User: The target is Nucleotidyl transferase AbiEii/AbiGii toxin family protein, a bacterial protein: MPKTNSYLDLVGLLSKDLESHGFRPTLVGGMALVLMGSPRVTNDFDFLVSLKDLLVDTVVEVLYKHGFQLISKFNEKREVLRTIDNPRIAAARLNMDKPASAYFYHPQTELKVDLLFDFPFPASEVAGRALEIKVKHYTFRVASRDDLIRMKEIAYSDRKSASDAQDLEFLKGTIK
The starting binder, a 63-residue minibinder, is: SKQKKIASYLLYYLTIIMEVNKSKLSKKEKKKKLKKVIKELKKENIPGYNIDKLEEQFKKAIN

Folding the sequences together gives this model.
């Protein structure tokens, strides 16, 4: 019989495998904010990963092993329009473009995972300050409140969104 | 630690809520499952966490 919490198993196994390769994945973004107590909706998992001594090719191999594919195009409603089926083509795209982040899609569950490549801060440093939590038999790192503030301040300075302002207000404790 | 335990409970229940929200269930069935999950999360009596607001946000997000 299928399990009722397949998202936890999917992201937990992915995170474990990323960790075993030395990518030091740390939950950031919306999920990390919710885990800090922000009452907001999030639809994705955002992981900050270290590529310091590792190839993006290996990150891609891990993601594809777990059934994820690099998103190459969204439609205007931010729905996934196209993914790259071949992991070698996906790795070549990332090596050419060298983006700060990449979005991956799991077609069977529609789960999205965003990877931030040592952006905006070195992943190893954020991981070193992170809170470690256990859920079932999985271990996750969650970015510290201070690091989430620093990350959100950069995002807010770049795009000035109201949601970023609300997140900063929550993290700094003025509402709570 | 207490903070670690609270975050562990939140992550567990949030992954269930996310999966329910993306499922093929009707909007009515999604709301029913969400209410059950929120009720269980409320039993944890997490200090300072606004579970009512969280429930409100997820109800708005259900398709």
């Amino acid at each position: 019989m299928p399990k009722t919490n397949s998202y936890l198993d999917l992201v937990g196994l992915l995170s474990k495998d990323l960790e075993s390769h030395g990518f030091r994945p740390t939950l950031v973004g919306g999920m990390a904010l919710v885990l800090m107590g922000s009452p907001r909706v999030t639809n994705d998992f955002d992981f900050l990963v270290s590529l310091k001594d590792l190839l993006v090719d290996t990150v891609v191999e891990v993601l594809y092993k777990h059934g994820f594919q690099l998103i190459s195009k969204f439609n205007e409603k931010r729905e996934v329009l196209r993914t790259i089926d071949n992991p070698r083509i996906a790795a070549a795209r990332l090596n050419m473009d060298k983006p700060a982040s990449a979005y991956f899609y799991h077609p069977q569950t529609e789960l999205k995972v965003d990877l931030l490549f040592d952006f905006p801060f070195p992943a190893s440093e954020v991981a070193g300050r992170a809170l470690e939590i256990k859920v079932k038999h999985y271990t996750f790192r969650v970015a510290s409140r201070d690091d989430l503030i620093r990350m959100k301040e950069i995002a807010y300075s770049d795009r000035k969104s109201a949601s970023d302002a609300q997140d900063l207000e929550f993290l700094k404790g003025t509402i709570k | 630690s207490k903070q670690k335990k609270i975050a562990s409970y939140l992550l567990y229940y949030l992954t269930i809520i996310m999966e329910v929200n993306k499922s093929k269930l009707s909007k009515k069935e999604k709301k029913k499952k969400l209410k059950k999950v929120i009720k269980e999360l409320k039993k944890e009596n997490i200090p300072g966490y606004n579970i009512d607001k969280l429930e409100e946000q997820f109800k708005k997000a259900i398709n």

Model: Everything said here about structure or binding is computed: the complexes are predicted models, judged at their interface, and nothing has been measured.

User: I'm deciding whether to order the F58->Y variant of this binder. Position 58 is in helix 3. Does it bind the target better or worse than the starting design?

Model: Better; binding is predicted to improve, and Y58 is carried forward in the new incumbent. F58 rests against V41 of the target. Y58 keeps that contact, and its side chain adds a hydrogen bond to the backbone of target T42. The likely gain is the hydroxyl: tyrosine keeps the aromatic ring and adds a polar group that T42's backbone can pair with.

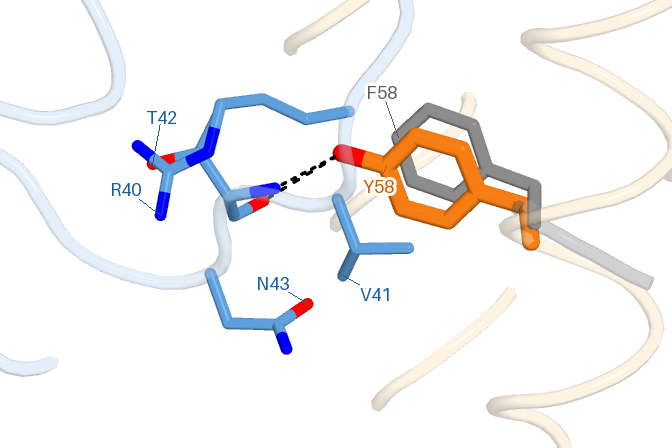
Close-up of F58->Y, with the old side chain in gray, the new one in orange and target residues R40, V41, T42 and N43 in blue. The close-ups each come from a single predicted structure, whose polar contacts are dashed; only those that persist from model to model count as bonds in the text.

User: Next, L10->S, in helix 1. Is binding to the target diminished in this variant?

Model: Yes, severely diminished, according to the prediction, so L10 stays. In the incumbent, L10 lies against target L35. S10 still reaches L35, but it is small and polar, and probably offers that leucine much less greasy surface. Two contacts elsewhere also vanish: binder L11 with target M31, and binder Y49 with target P39.

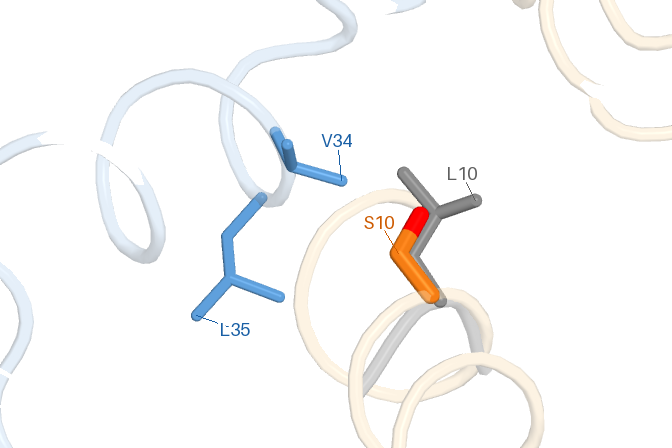
Close-up of L10->S beside target residues V34 and L35.

User: Suppose T15->R + I16->E + L54->V were present, the first two in helix 1 and the third in helix 3. Would this binder become a poorer binder of the target?

Model: Yes, a far poorer one by prediction, and the incumbent is unchanged. Before the change, T15 sits against target Y7 and L8, L54 touches target P39, and I16 has no steady partner. Afterwards, none of the three new side chains is placed reliably in the model, so their contacts can't be read. A bulky, charged arginine probably suits the Y7 and L8 surface less well than threonine, but the three replacements come together and the blame can't be divided.

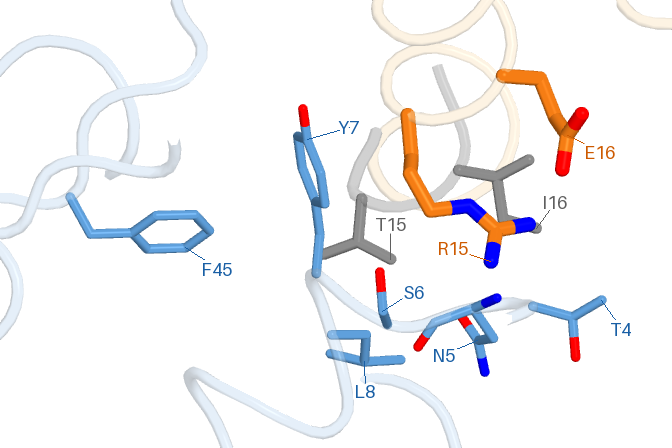
Close-up of T15->R and I16->E with target residues T4, N5, S6, Y7, L8 and F45.

User: Tell me whether Q57->R, in helix 3, affects how the binder binds the target.

Model: It doesn't appear to; predicted binding is about the same, and the incumbent keeps Q57. That glutamine only grazes target P39 and V41. R57 forms a hydrogen bond to the backbone of P39, while Y49 elsewhere on the binder loses its own contact with P39. The gain and the loss may roughly cancel.

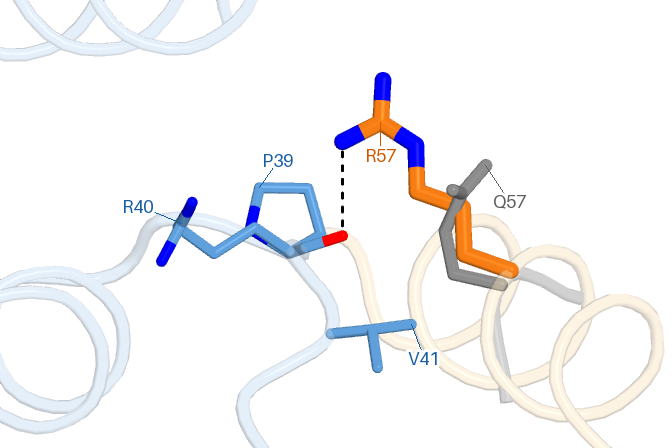
Close-up of Q57->R with target residues P39, R40 and V41.

User: Is the interaction with the target likely to be reinforced by L10->F + E19->K + K22->R, all in helix 1?

Model: No, it is likely to be badly undermined, on the model's reckoning, and none of the three is kept. F10 trades target L35 for V34. K19 still touches target Y7, as E19 does. R22 looks busy: it keeps Y7 and N43, forms a salt bridge with target D44, and bonds to the backbones of N43 and E110. Yet it also stays close to target K112, which carries the same charge. New contacts clearly don't guarantee a better prediction. One possible cost is the extra positive charge near K112, but the variant doesn't isolate it from the other two changes.

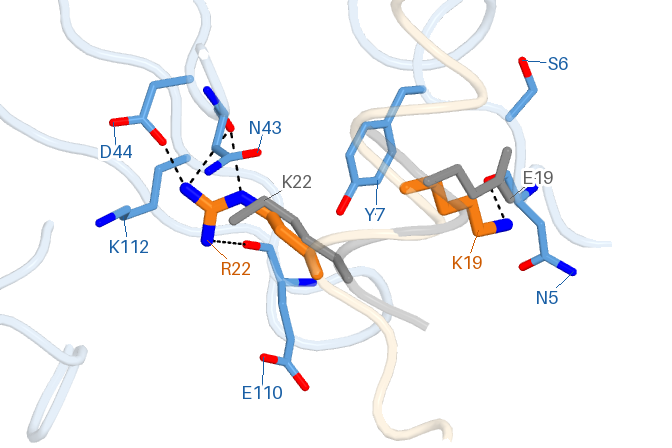
Close-up of K22->R and E19->K with target residues N5, S6, Y7, N43, D44, E110 and K112.

User: I'm deciding whether to order the S8->T + M18->Q + Q57->E variant, with two replacements in helix 1 and one in helix 3. Better or worse than the incumbent?

Model: Worse; binding is expected to drop, so the incumbent stands. S8 holds a hydrogen bond to the backbone of target K134; T8 loses it and rests on V135 instead. M18 touches target Y7, M31, T42, N43, D44 and F45. Q18 keeps only Y7, T42 and N43, though it gains a hydrogen bond to the backbone of T42. E57 grazes P39 and V41 just as Q57 does. A polar glutamine is probably a poor substitute for methionine beside M31 and F45, but the lost S8 bond could matter too.

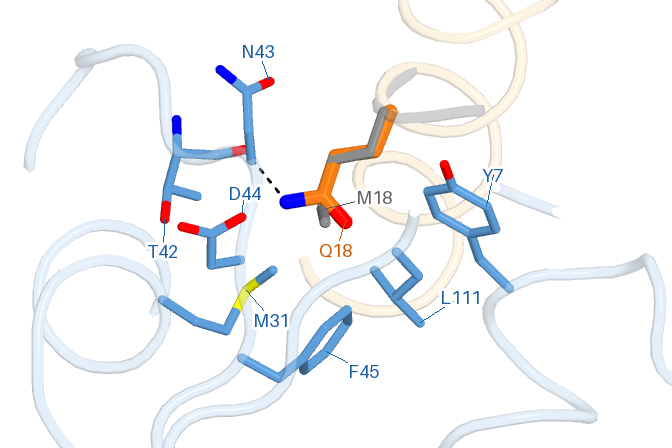
Close-up of M18->Q with target residues Y7, M31, T42, N43, D44, F45 and L111.

User: What about M18->F on its own? Is binding to the target diminished in that variant?

Model: Yes, strongly diminished in the prediction, and M18 remains. F18 keeps most of the methionine's neighbors on the target: Y7, M31, T42, N43 and F45. It loses D44, and binder Y49 loses P39 at a distance. Those small changes don't account for so large a drop. A rigid ring may fit this spot less well than a flexible methionine, but that is only a guess.

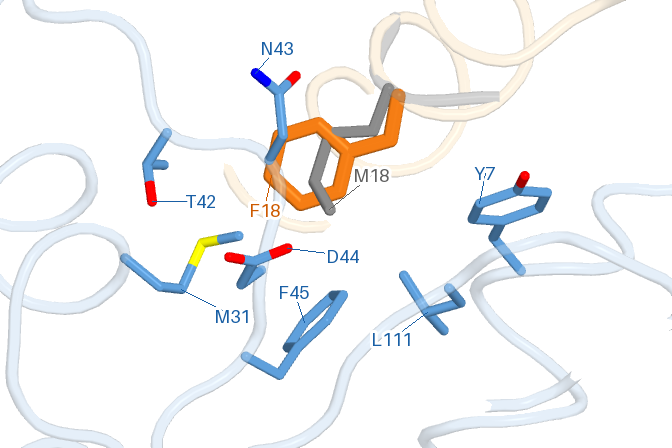
Close-up of M18->F with target residues Y7, M31, T42, N43, D44, F45 and L111.

User: Suppose L10->R were present in helix 1. Would this binder become a poorer binder of the target?

Model: Yes, a poorer one, the models suggest, so L10 is retained. R10 still lies against target L35 and even gains a hydrogen bond to that residue's backbone. Meanwhile binder T15 loses target Y7, and binder Y49 loses both G37 and P39. The probable cost is a positive charge placed where an uncharged, oily side chain had met a leucine.

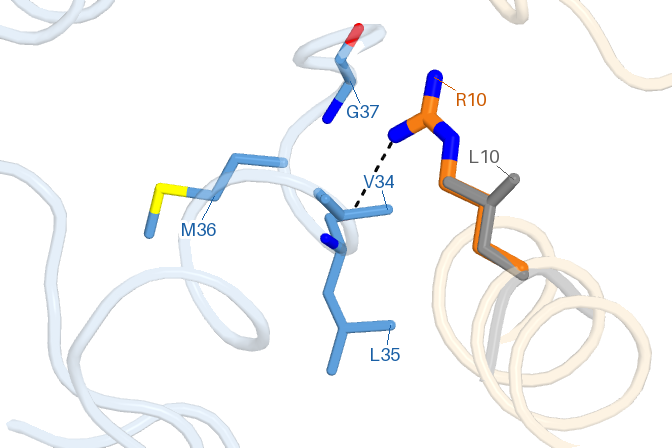
Close-up of L10->R with target residues V34, L35, M36 and G37.

User: Tell me whether Q3->E + L14->Y + I16->Q + K22->N, all in helix 1, affects how the binder binds the target.

Model: It seems to: binding is predicted to improve, and all four replacements join Y58 in the new incumbent. E3 keeps the contact with target L131, and position 16 still has no steady partner. Y14 keeps V34, gives up M31, and adds T42 and a hydrogen bond to the backbone of target R40. K22 had touched Y7 and N43 with target K112's like charge nearby; N22 instead forms hydrogen bonds to Y7 and to the backbone of N43. Removing that repulsion plausibly helps, but the four changes share the credit.

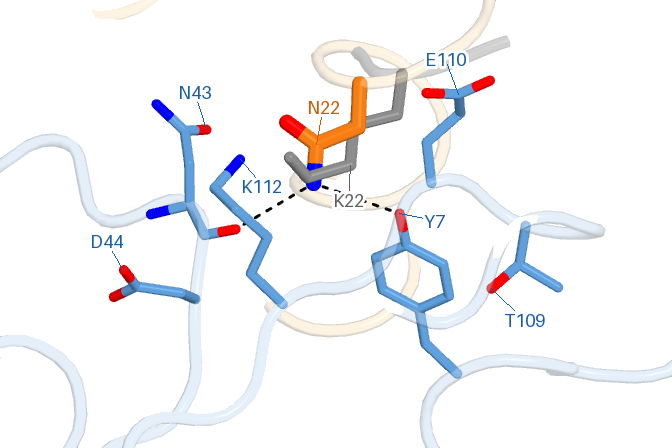
Close-up of K22->N with target residues Y7, N43, D44, T109, E110 and K112.

User: From that incumbent, is the interaction with the target likely to be reinforced by S8->A + Q16->H + Y58->R? The first two are in helix 1, the third in helix 3.

Model: No, likely undermined, and by a wide margin in the predictions; the incumbent holds. A8 can't replace the serine's hydrogen bond to the backbone of target K134, because its side chain has no polar group. R58 loses both V41 and the hydrogen bond to T42's backbone, and finds no steady partner. H16 does gain target P2, and Y12 picks up contacts with M1 and P2, but these don't rescue the variant. Lost polar bonds are a reasonable explanation, though the share of each replacement is unknown.

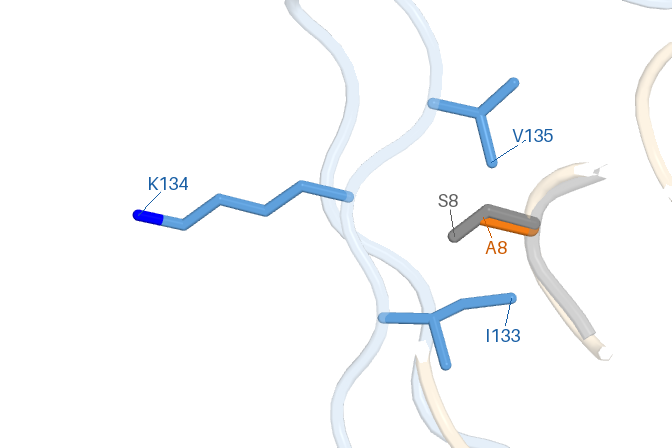
Close-up of S8->A with target residues I133, K134 and V135.

User: I'm deciding whether to order the L11->V + M18->Y + K53->M variant, with two replacements in helix 1 and one in helix 3. Better or worse than the incumbent?

Model: Worse; binding is predicted to fall a long way, and nothing is carried forward. L11 reaches target M31, L35, F45, V135 and F140. The shorter V11 keeps L35 and V135, gains I133, and misses the others. Y18 retains every target neighbor of M18 except D44, and M53 stays against P39 as K53 does. Binder Y14 also loses its hydrogen bond to R40's backbone. The smaller side chain at 11 probably fills less of the nonpolar surface, but the variant doesn't separate that from the change at 18.

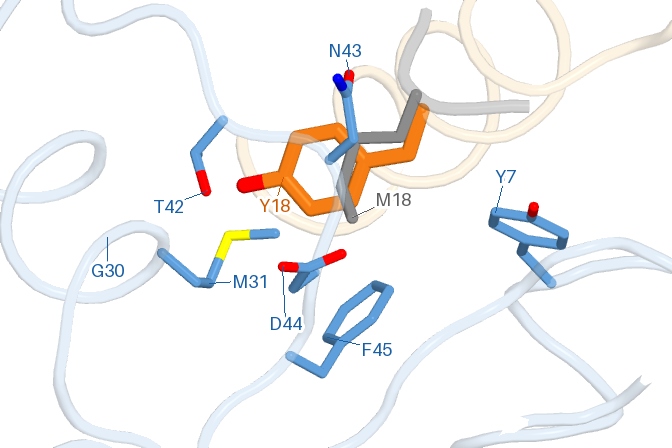
Close-up of M18->Y with target residues Y7, G30, M31, T42, N43, D44 and F45.

User: Is binding to the target diminished in the Y14->W + E19->S + Q57->M variant? Positions 14 and 19 are in helix 1, and 57 is in helix 3.

Model: Yes, greatly diminished, as modelled, so the incumbent keeps Y14, E19 and Q57. W14 touches more of the target than Y14 does, adding M31, R40 and V41 to V34 and T42, but it loses the hydrogen bond to R40's backbone. S19 keeps Y7, and M57 now meets R40. In helix 3, Y58 loses its bond to T42's backbone and A61 loses V41. The bulkier tryptophan may be what disturbs this region, but the contacts don't prove it.

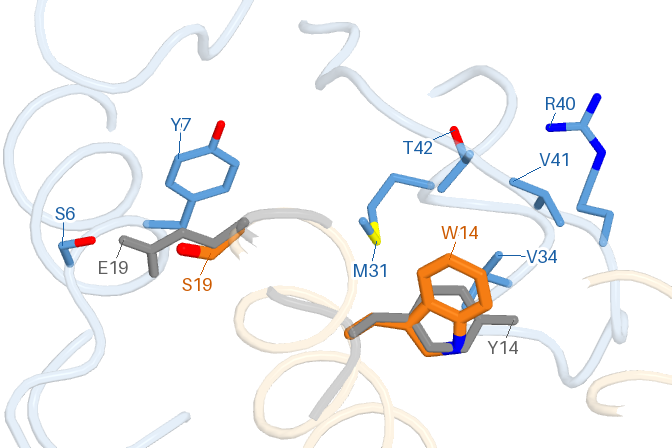
Close-up of Y14->W and E19->S with target residues S6, Y7, M31, V34, R40, V41 and T42.

User: Suppose L10->H were present in helix 1. Would this binder become a poorer binder of the target?

Model: Yes, a much poorer one by prediction, and L10 stays again. H10 keeps target L35 and gains a hydrogen bond to the backbone of V34, while Y14 gains one to T42's backbone. Against that, E3 loses L131, L11 loses M31 and M18 loses T42. Histidine is more polar than leucine, which probably suits this nonpolar spot poorly, even with a new hydrogen bond.

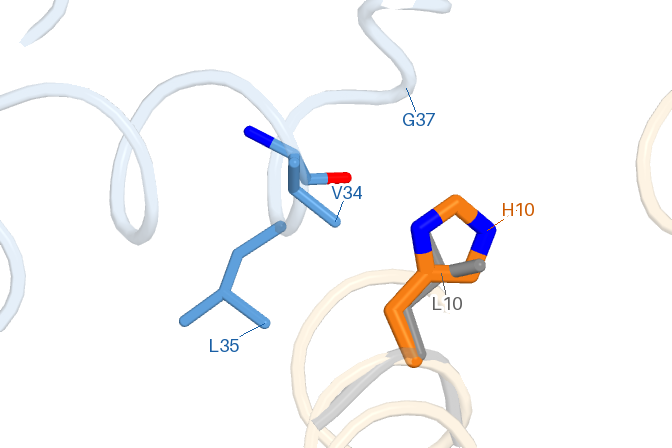
Close-up of L10->H with target residues V34, L35 and G37.

User: Tell me whether K59->E, in helix 3, affects how the binder binds the target.

Model: It doesn't appear to; the predictions put it level with the incumbent, which keeps K59. Neither the lysine nor the glutamate has a steady partner on the target. Even a full reversal of charge probably matters little where the side chain meets nothing.

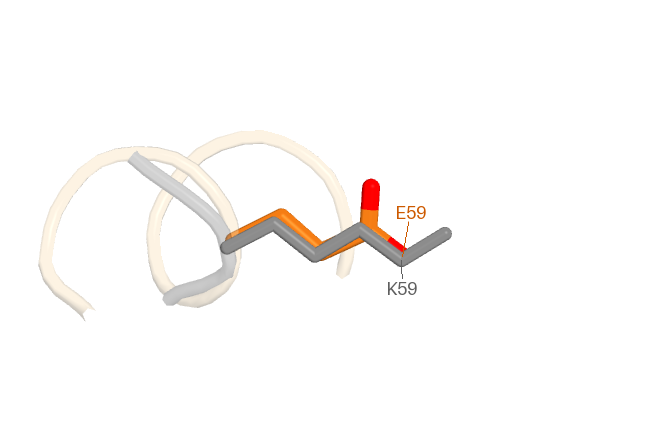
Close-up of K59->E, where no target residue is close enough to be drawn.

User: Is the interaction with the target likely to be reinforced by Q57->E alone, also in helix 3?

Model: No, it is likely left as is, on the computed evidence, and Q57 remains. Both side chains only skim target P39 and V41, so there is little contact to win or lose. This also suggests that E57 wasn't the main problem when it appeared alongside T8 and Q18, although that was in an earlier incumbent.

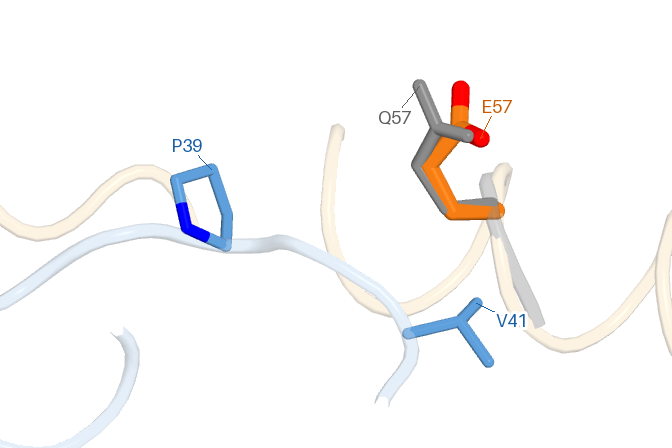
Close-up of Q57->E with target residues P39 and V41.

User: I'm deciding whether to order the K4->R + A7->V + Y12->I + Y14->K variant, all in helix 1. Better or worse than the incumbent?

Model: Worse; binding is predicted to drop sharply, and all four are left out. R4 keeps target L131 and bonds to the backbone of E132, but loses I133. V7 keeps A7's contacts with L35 and I133. I12 holds V135 and loses L8. K14 reaches M31 and V34, but gives up T42 and the hydrogen bond to R40's backbone. Y58 also loses its bond to T42's backbone. Replacing two tyrosines removes two aromatic side chains from the interface, a plausible cost that can't be assigned to either one.

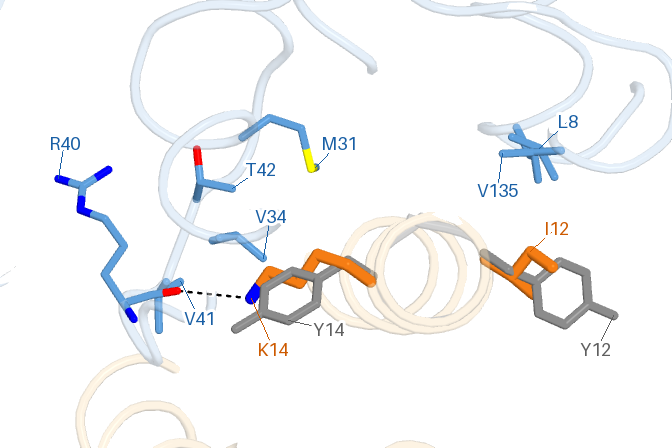
Close-up of Y14->K and Y12->I with target residues L8, M31, V34, R40, V41, T42 and V135.

User: Is binding to the target diminished in the L10->M + K42->R + L54->A variant? These sit in helices 1, 2 and 3 respectively.

Model: No; it is predicted to be enhanced, and all three replacements enter the new incumbent. M10 keeps target L35 and adds V34. A54 rests against P39, which L54 had only brushed, and position 42 meets nothing steady before or after. Y14 gains a hydrogen bond to T42's backbone. Some contacts are lost, including E3 with L131 and Y12 with L8. Methionine is nonpolar and flexible, which probably suits the V34 and L35 surface, but A54 may contribute as well.

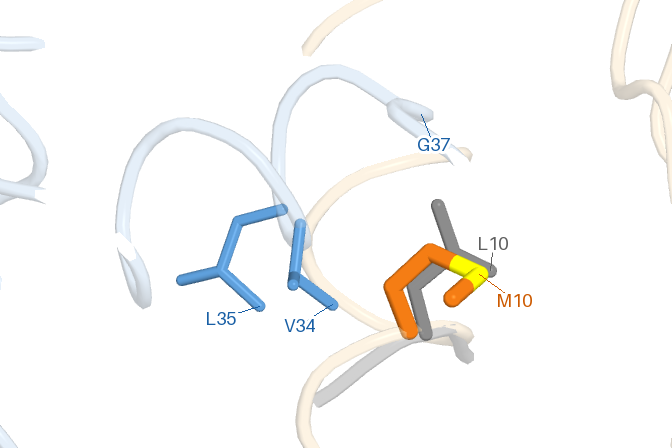
Close-up of L10->M with target residues V34, L35 and G37.

User: Suppose Q16->I + M18->K + N22->K + A54->I were present, three in helix 1 and the last in helix 3. Would this binder become a poorer binder of the target?

Model: Yes, a far poorer one in the predictions, so the incumbent is unchanged. K18 keeps target Y7 and gains L111, but loses M31, N43, D44 and F45. K22 still touches Y7 without N22's hydrogen bond to it. I16 grazes N5 as Q16 does, and I54 stays against P39. M10 also loses V34, and T15 loses F45. A charged lysine is probably a poor match for the M31 and F45 surface that M18 covers, though four changes arrive together.

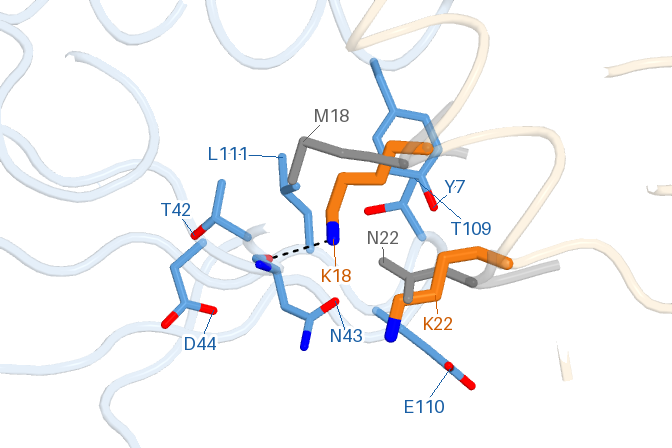
Close-up of M18->K and N22->K with target residues Y7, T42, N43, D44, T109, E110 and L111.

User: Which design is best overall, and what does it carry?

Model: The best is the incumbent formed when M10, R42 and A54 joined E3, Y14, Q16, N22 and Y58. It is predicted to bind far better than the starting design. Its sequence is: SKEKKIASYMLYYYTQIMEVNNSKLSKKEKKKKLKKVIKELRKENIPGYNIDKAEEQYKKAIN

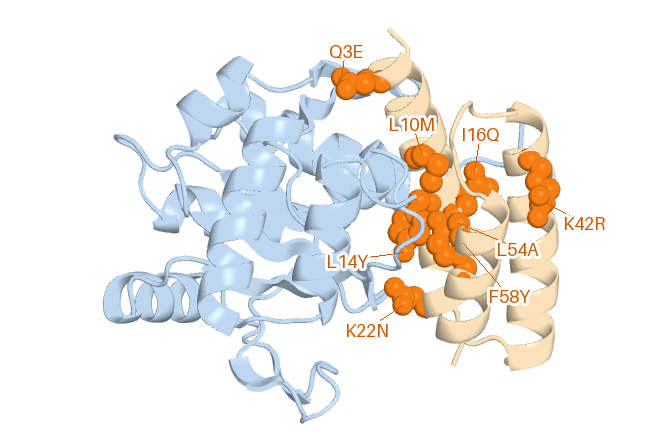
The whole final complex, with the target in pale blue, the binder in pale orange and the side chains that differ from the start as orange spheres.

User: So what does this target want from a binder?

Model: The predictions favor a first helix that carries most of the interface, with a nonpolar face and a few well-placed polar groups.

At position 10, facing target V34 and L35, they favor a flexible nonpolar side chain. Leucine serves well, and methionine arrived in an improved set. Serine, arginine and histidine each lose on their own, even when they gain a hydrogen bond. Phenylalanine appears only in a losing set.

At position 18, keep methionine against Y7, M31 and F45. Phenylalanine alone is much worse, and glutamine, tyrosine and lysine all sit in losing sets. L11 also covers nonpolar surface, including L35, F45 and V135; its one replacement, valine, lost in company.

Polar groups pay where they have a partner. S8 bonds to K134's backbone, and both sets that removed that bond lost. N22 bonds to Y7 and avoids adding a positive charge near K112. Y14 pairs nonpolar contact with a hydrogen bond to T42's backbone; tryptophan and lysine there came only in losing sets.

Helix 3 plays a supporting part. Tyrosine at 58, against V41, is favored over phenylalanine in a direct comparison. A54 and K53 rest on P39. Positions 57 and 59 tolerate a change of charge, so they offer little to gain at the interface.

Above all, avoid charge or strong polarity against the V34, L35, M31 and F45 surface, and don't judge a replacement by its new contacts alone: several variants gain some and are still predicted to bind worse.